# Substitutions in a minibinder against peptide-methionine (R)-S-oxide reductase

The target was peptide-methionine (R)-S-oxide reductase.

Target sequence: MTNLSESEKSILVDSGTESPFSGKYNKFFDKGTYVCKACEAQLFESNFKFDSHCGWPSFDDAIKGSVIKRRDTSLGRIRTEIICVQCEGHLGHVFEGENYTEKNTRYCVNSLSLKFIPTL

Starting binder sequence: MRLTYKDVFNILEKALKEGKLTLEFFKEVNELINKYGEGSELADFDIGIEWALQFLEKHPDKYEEFLYYFSKFMESEREILKRLQ

Modelled complex:
């Protein structure tokens, strides 16, 4: 188990949300792989990342089998939570049908749930 | 229970009445809500409101930091709405 800051625990363990536009990966598009901050499982590739202009990192795909989708009825709405398959750490939510890319899917993920591993 | 910008307003109004926040900050939040707060069925609206309530609960003395991020979020929601038209 990696060392998690209190802020990282508030997201990964307590299912919180980082402040919008505060995350280091929000406007970050370097080539590489995003792994779970808690367990280092590979979750997203950089070529899935796109700029949705929202306050959190956006990916249009996930590495096959890397995330679990769970129904989330908090806030009086039905949303789909995404969690790391390996450690069940909270990553964020996934949305369908917004047409940002041809995959028509947006994984909206907290930077604090991720660690970036650069290519080369 | 559905959360809205009214929930954020109510928390801040209580803080103002208890002397925990200045009238200036309260007016600034009101102005942002009035300028950007309508039409809030976007997916990120719920995420932003959840963040706002968690932040104010956990960091009740950080109203300047709250305002900074809240204003950026509200502006972003308006821009996304423009793109969807």

All structures and effects on binding described here were computed rather than measured.

## M1Y/S40Q

The first design, M1Y/S40Q, had no expected effect on affinity. Both substitutions sat in binder loops. Met1 had grazed the target's Leu75 and Gly76, and tyrosine grazed the neighboring Arg77 instead, while neither serine nor glutamine at position 40 kept a lasting contact. The starting sequence remained our template, the design on which further substitutions were made.

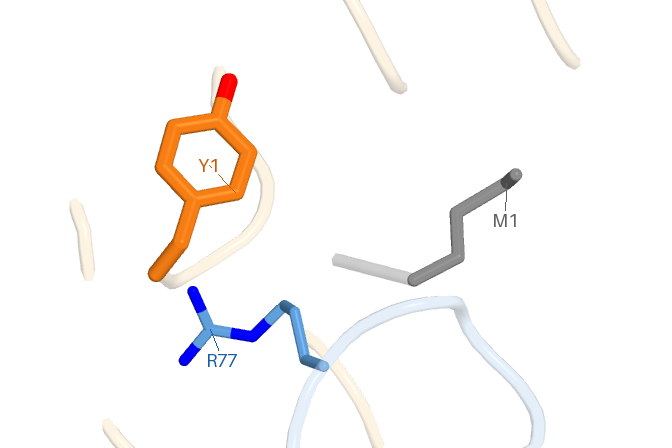
M1Y near target Arg77, with the old binder laid onto the new pose, the old side chain in gray, the new one in orange and target residues in blue. Throughout, dashed lines are the polar contacts of just the one model drawn; the description keeps to bonds found in a majority of the models.

## D46Y/W51L

With D46Y/W51L, predicted affinity decreased relative to the template. The binder's Asp46, on helix 3, had formed a salt bridge with target Arg77. Further along that helix, Trp51 had rested against the target's Thr17, Ser19 and Pro20, hydrogen-bonding to the serine. The variant could not be placed reliably, so we can only infer that losing the charge, the broad ring or both was costly.

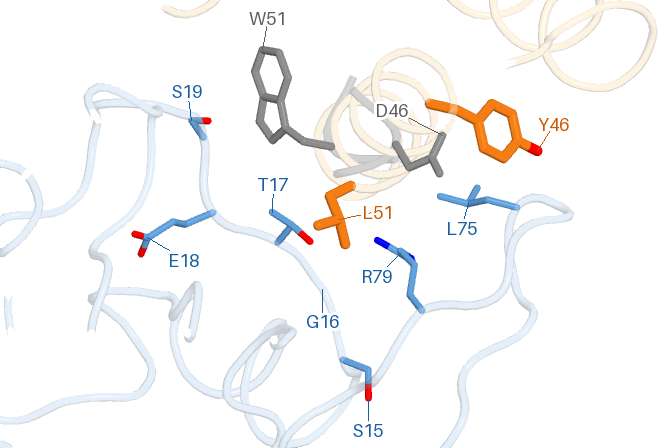
W51L and D46Y laid onto the earlier design's pose, with target residues Ser15 through Ser19, Leu75 and Arg79.

## K72L/L84R

The modelled effect of K72L/L84R on binding was strongly favorable. On binder helix 4, leucine lay against target Phe21 just as Lys72 had, plausibly offering that ring a nonpolar partner with no charge to bury. Binder position 84, previously without a stable contact, now brushed the target's Glu98 and Tyr100, and binder Arg2 came against target Arg77. Neither substitution was tested alone, and both went into the new template.

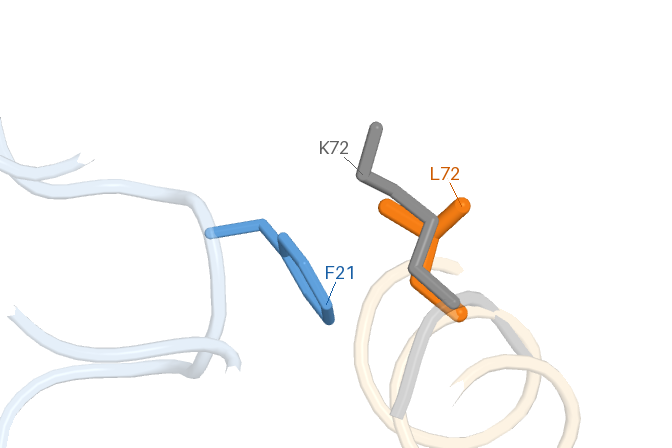
K72L beside target Phe21.

## L23Y/E50D

The predicted effect of L23Y/E50D on affinity was highly detrimental. Position 23, on binder helix 2, made no consistent contact before or after. On helix 3, Glu50 had hydrogen-bonded to target Thr17, leaned on Leu75 and paired with Arg79, despite the target's like-charged Asp72 nearby. Aspartate kept the Leu75 contact and the salt bridge but lost the hydrogen bond, perhaps because it is one carbon shorter.

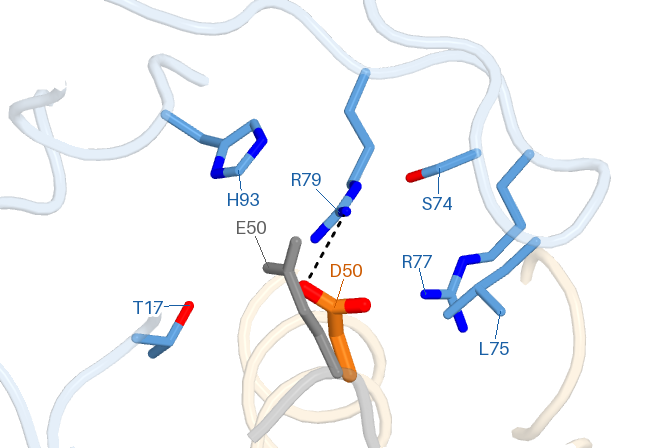
E50D among target Thr17, Ser74, Leu75, Arg77, Arg79 and His93.

## W51S/Y69L

For W51S/Y69L, computed affinity fell far below the template's. The binder's Trp51 and Tyr69, from helices 3 and 4, had together covered the target loop at Thr17, Ser19, Pro20 and Ser22. No trustworthy pose emerged for the variant. Aromatic rings sit well against proline, so removing both may have left this loop without a matching surface.

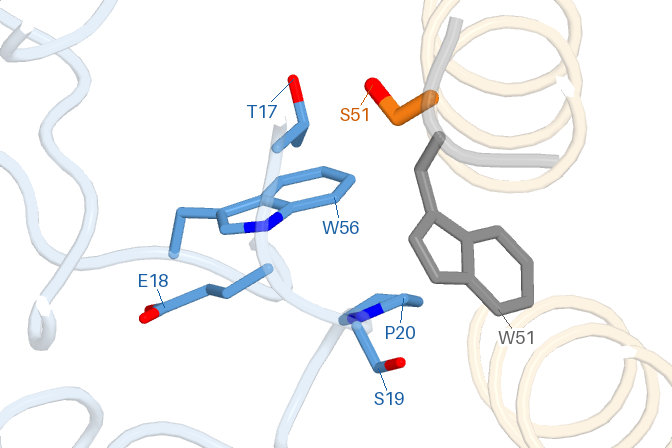
W51S laid onto the earlier design's pose, with target Thr17 through Pro20 and Trp56.

## R2K/E50D

R2K/E50D was predicted to be very unfavorable for binding. In the binder's opening loop, Arg2 had pressed against the like-charged target Arg77, whereas lysine only skimmed target Ser74. Binder Asp50 still met target Leu75 but lost both the Thr17 hydrogen bond and the Arg79 salt bridge, a plausible source of the damage. Elsewhere, binder Arg83 lost its hydrogen bond to target His53, while the backbone of binder Ser40 gained one to target Arg77.

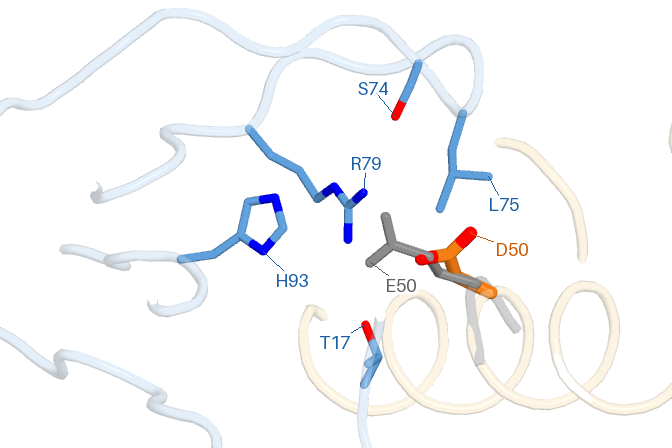
E50D with target Thr17, Ser74, Leu75, Arg79 and His93.

## R2K/Y69H

The expected effect of R2K/Y69H on affinity was severely detrimental. Binder His69 preserved tyrosine's contacts with target Ser19, Pro20 and Ser22, and even added a hydrogen bond to the proline's backbone. Binder Lys2 again left target Arg77 to graze Ser74, and the bond from binder Arg83 to target His53 again disappeared. The smaller ring may have covered the loop less well, but we cannot separate that from R2K.

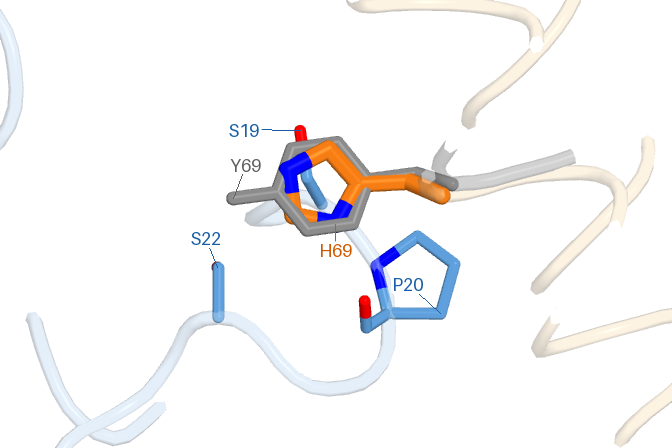
Y69H beside target Ser19, Pro20 and Ser22.

## Q54F/L72A

With Q54F/L72A, modelled affinity dropped steeply relative to the template. Gln54, on binder helix 3, had touched target Gly16 and hydrogen-bonded to the backbone of Thr17, a bond that a phenylalanine side chain cannot make. Alanine at binder position 72 would also offer target Phe21 much less surface. These remained inferences, because the variant's placement was uncertain.

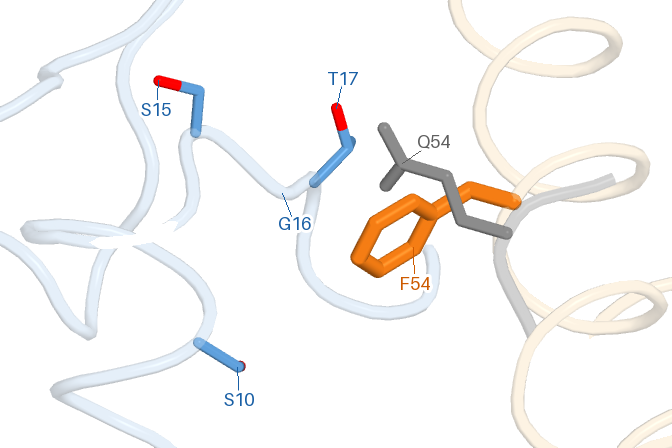
Q54F near target Ser10, Ser15, Gly16 and Thr17.

## R2D/R83Q

The computed effect of R2D/R83Q on binding was unfavorable. Aspartate removed the like-charge pairing with target Arg77 but hardly reached that residue. On binder helix 4, glutamine gave up Arg83's packing and hydrogen bond with target His53, and binder Ile80 lost target Cys54. Those losses may have outweighed any relief from repulsion.

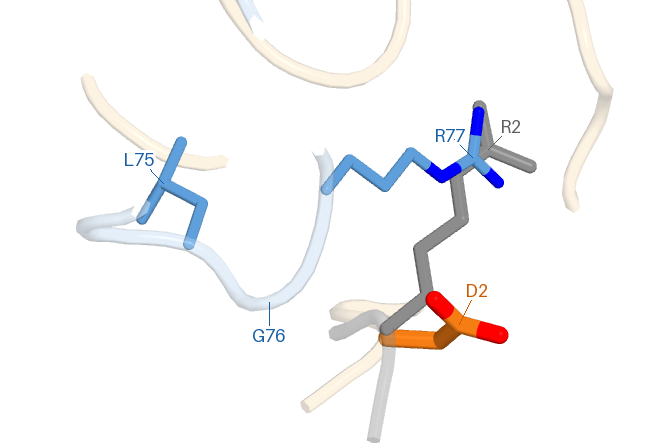
R2D near target Leu75, Gly76 and Arg77.

## L21V/F55W

The predicted effect of L21V/F55W on affinity was beneficial. Local contacts did not explain why: binder loop position 21 had no persistent contact either way, and on helix 3 tryptophan merely brushed target Ser19, as phenylalanine had.

Elsewhere, Asn30 on binder helix 2 gained packing against target Leu75 and hydrogen bonds with Arg77 and the Leu75 backbone. Binder Arg2 left target Arg77, and binder Asp44 left target Cys54. That suggested an indirect benefit from how the binder settled. Both substitutions joined the template.

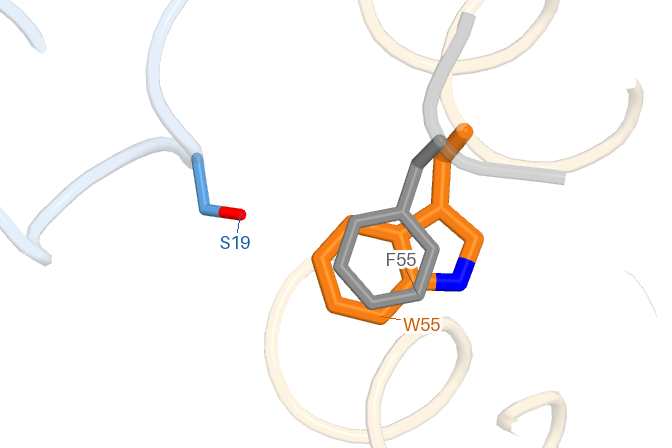
F55W beside target Ser19.

## G48A/E50D

For G48A/E50D, expected affinity was far lower than the new template's. Alanine, on binder helix 3, grazed target Trp56 as glycine had. This time binder Asp50 kept its links to target Thr17, Leu75 and Arg79, but binder Asn30 lost its newly gained contacts. A missing Thr17 bond therefore could not explain every E50D result; the shorter acid may instead have strained the wider fit.

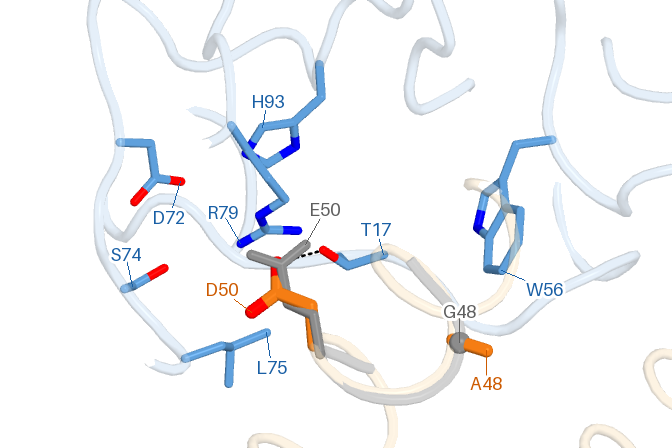
E50D and G48A with target residues including Thr17, Trp56, Leu75 and Arg79.

## W51Y/I80H

W51Y/I80H had a strongly unfavorable predicted effect on binding. Binder Trp51 had covered the target loop around Ser19, and Ile80, on helix 4, had rested on target His53. The variant had no dependable pose. Tyrosine may have been a poor substitute for the larger indole, although the more polar histidine could also have been responsible.

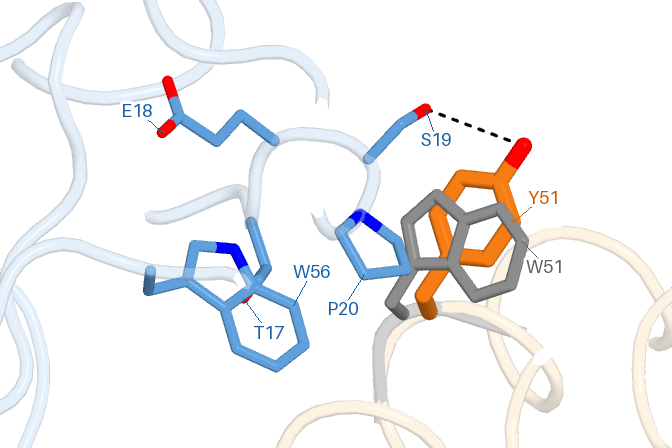
W51Y laid onto the earlier design's pose, with target Thr17 through Pro20 and Trp56.

## G48A/Y68K

The modelled effect of G48A/Y68K on affinity was highly detrimental. Binder position 48 still only skimmed target Trp56, and position 68, on helix 4, held no stable contact before or after. Binder Asp44 and Ile80 gained packing against target Cys54, while binder Asn30 lost contacts with target Leu75 and Arg77. Both G48A designs shared that loss, hinting that an added methyl group might shift the binder, though neither isolated it.

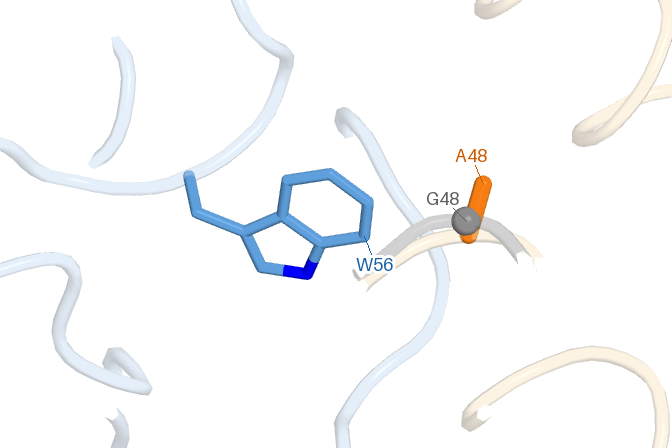
G48A beside target Trp56.

## E50D/E77Q

With E50D/E77Q, predicted affinity decreased sharply from the template's. Glutamine, on binder helix 4, lost only a glancing contact with target Cys54. Binder Asp50 kept target Leu75 and Arg79 but lost Thr17, and binder Asn30 again lost its hold on the target's Leu75 loop. E50D had now fared poorly with four different partners, suggesting that glutamate's reach mattered.

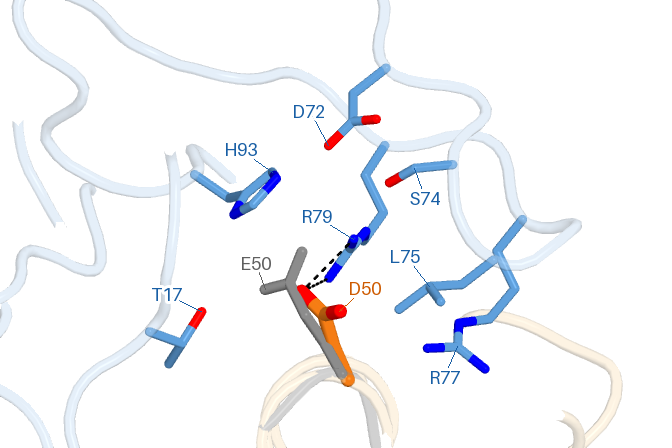
E50D with target residues including Thr17, Asp72, Leu75 and Arg79.

## N30Y/A43F

The expected effect of N30Y/A43F on binding was very unfavorable. On binder helix 3, phenylalanine retained alanine's contact with target Phe95 and also reached Glu98. Tyrosine lay against target Leu75 and Arg77 without any of Asn30's hydrogen bonds, and binder Asn34 lost its own bond to that arginine. The added bulk apparently did not make up for the lost polar contacts.

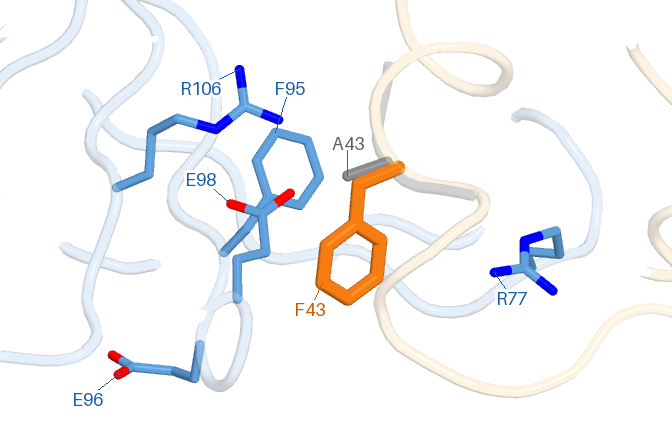
A43F among target Arg77, Phe95, Glu96, Glu98 and Arg106.

## F73K/S76D

The computed effect of F73K/S76D on affinity was severely detrimental. On binder helix 4, lysine kept Phe73's contacts with target Pro20 and Trp56 and added a hydrogen bond to the Cys54 backbone. Aspartate stayed against target Phe21 but lost Ser76's bond to the target backbone at His53. Both substitutions put charges against nonpolar rings, where shedding water was probably costly.

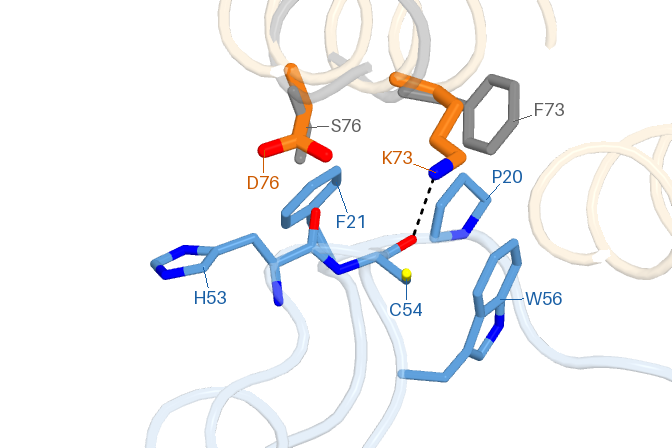
F73K and S76D with target Pro20, Phe21, His53, Cys54 and Trp56.

## What this target wanted from a binder

The best design carried L21V/F55W/K72L/L84R. It had a confidently modelled interface and far better predicted binding than the start.

Final sequence: MRLTYKDVFNILEKALKEGKVTLEFFKEVNELINKYGEGSELADFDIGIEWALQWLEKHPDKYEEFLYYFSLFMESEREILKRRQ

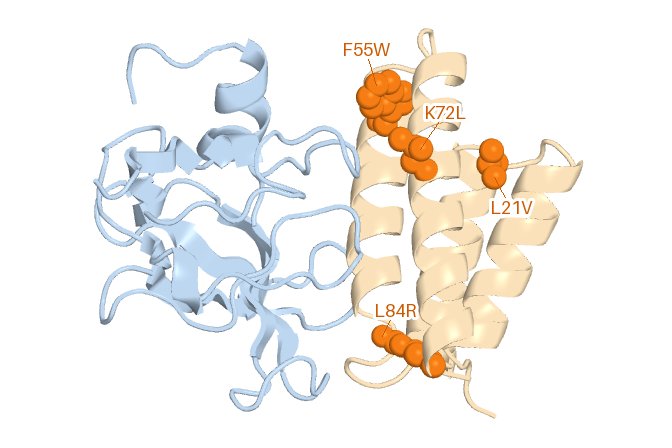
The whole final complex, with the target in pale blue, the binder in pale orange and side chains that differ from the start as orange spheres.

The predictions favored aromatic binder residues, Trp51, Tyr69 and Phe73, around target Pro20, with nonpolar Leu72 against target Phe21. They favored acids at binder positions 46 and 50 facing target Arg77 and Arg79, with the longer glutamate at 50. Around these, the binder's Asn30, Gln54 and Ser76 supplied hydrogen bonds to the target backbone, and its Ile80 and Arg83 covered target His53. Binder Ile47 rested on target Trp56, Phe95 and Cys108, and binder Asp44 paired with target Arg106, though neither was varied.

The predictions disfavored designs that shrank the aromatic residues, placed charges at binder positions 73 and 76, enlarged Gly48 or traded hydrogen-bonding amides for bulky rings. Because substitutions always came in pairs, each preference for a single position remained an inference.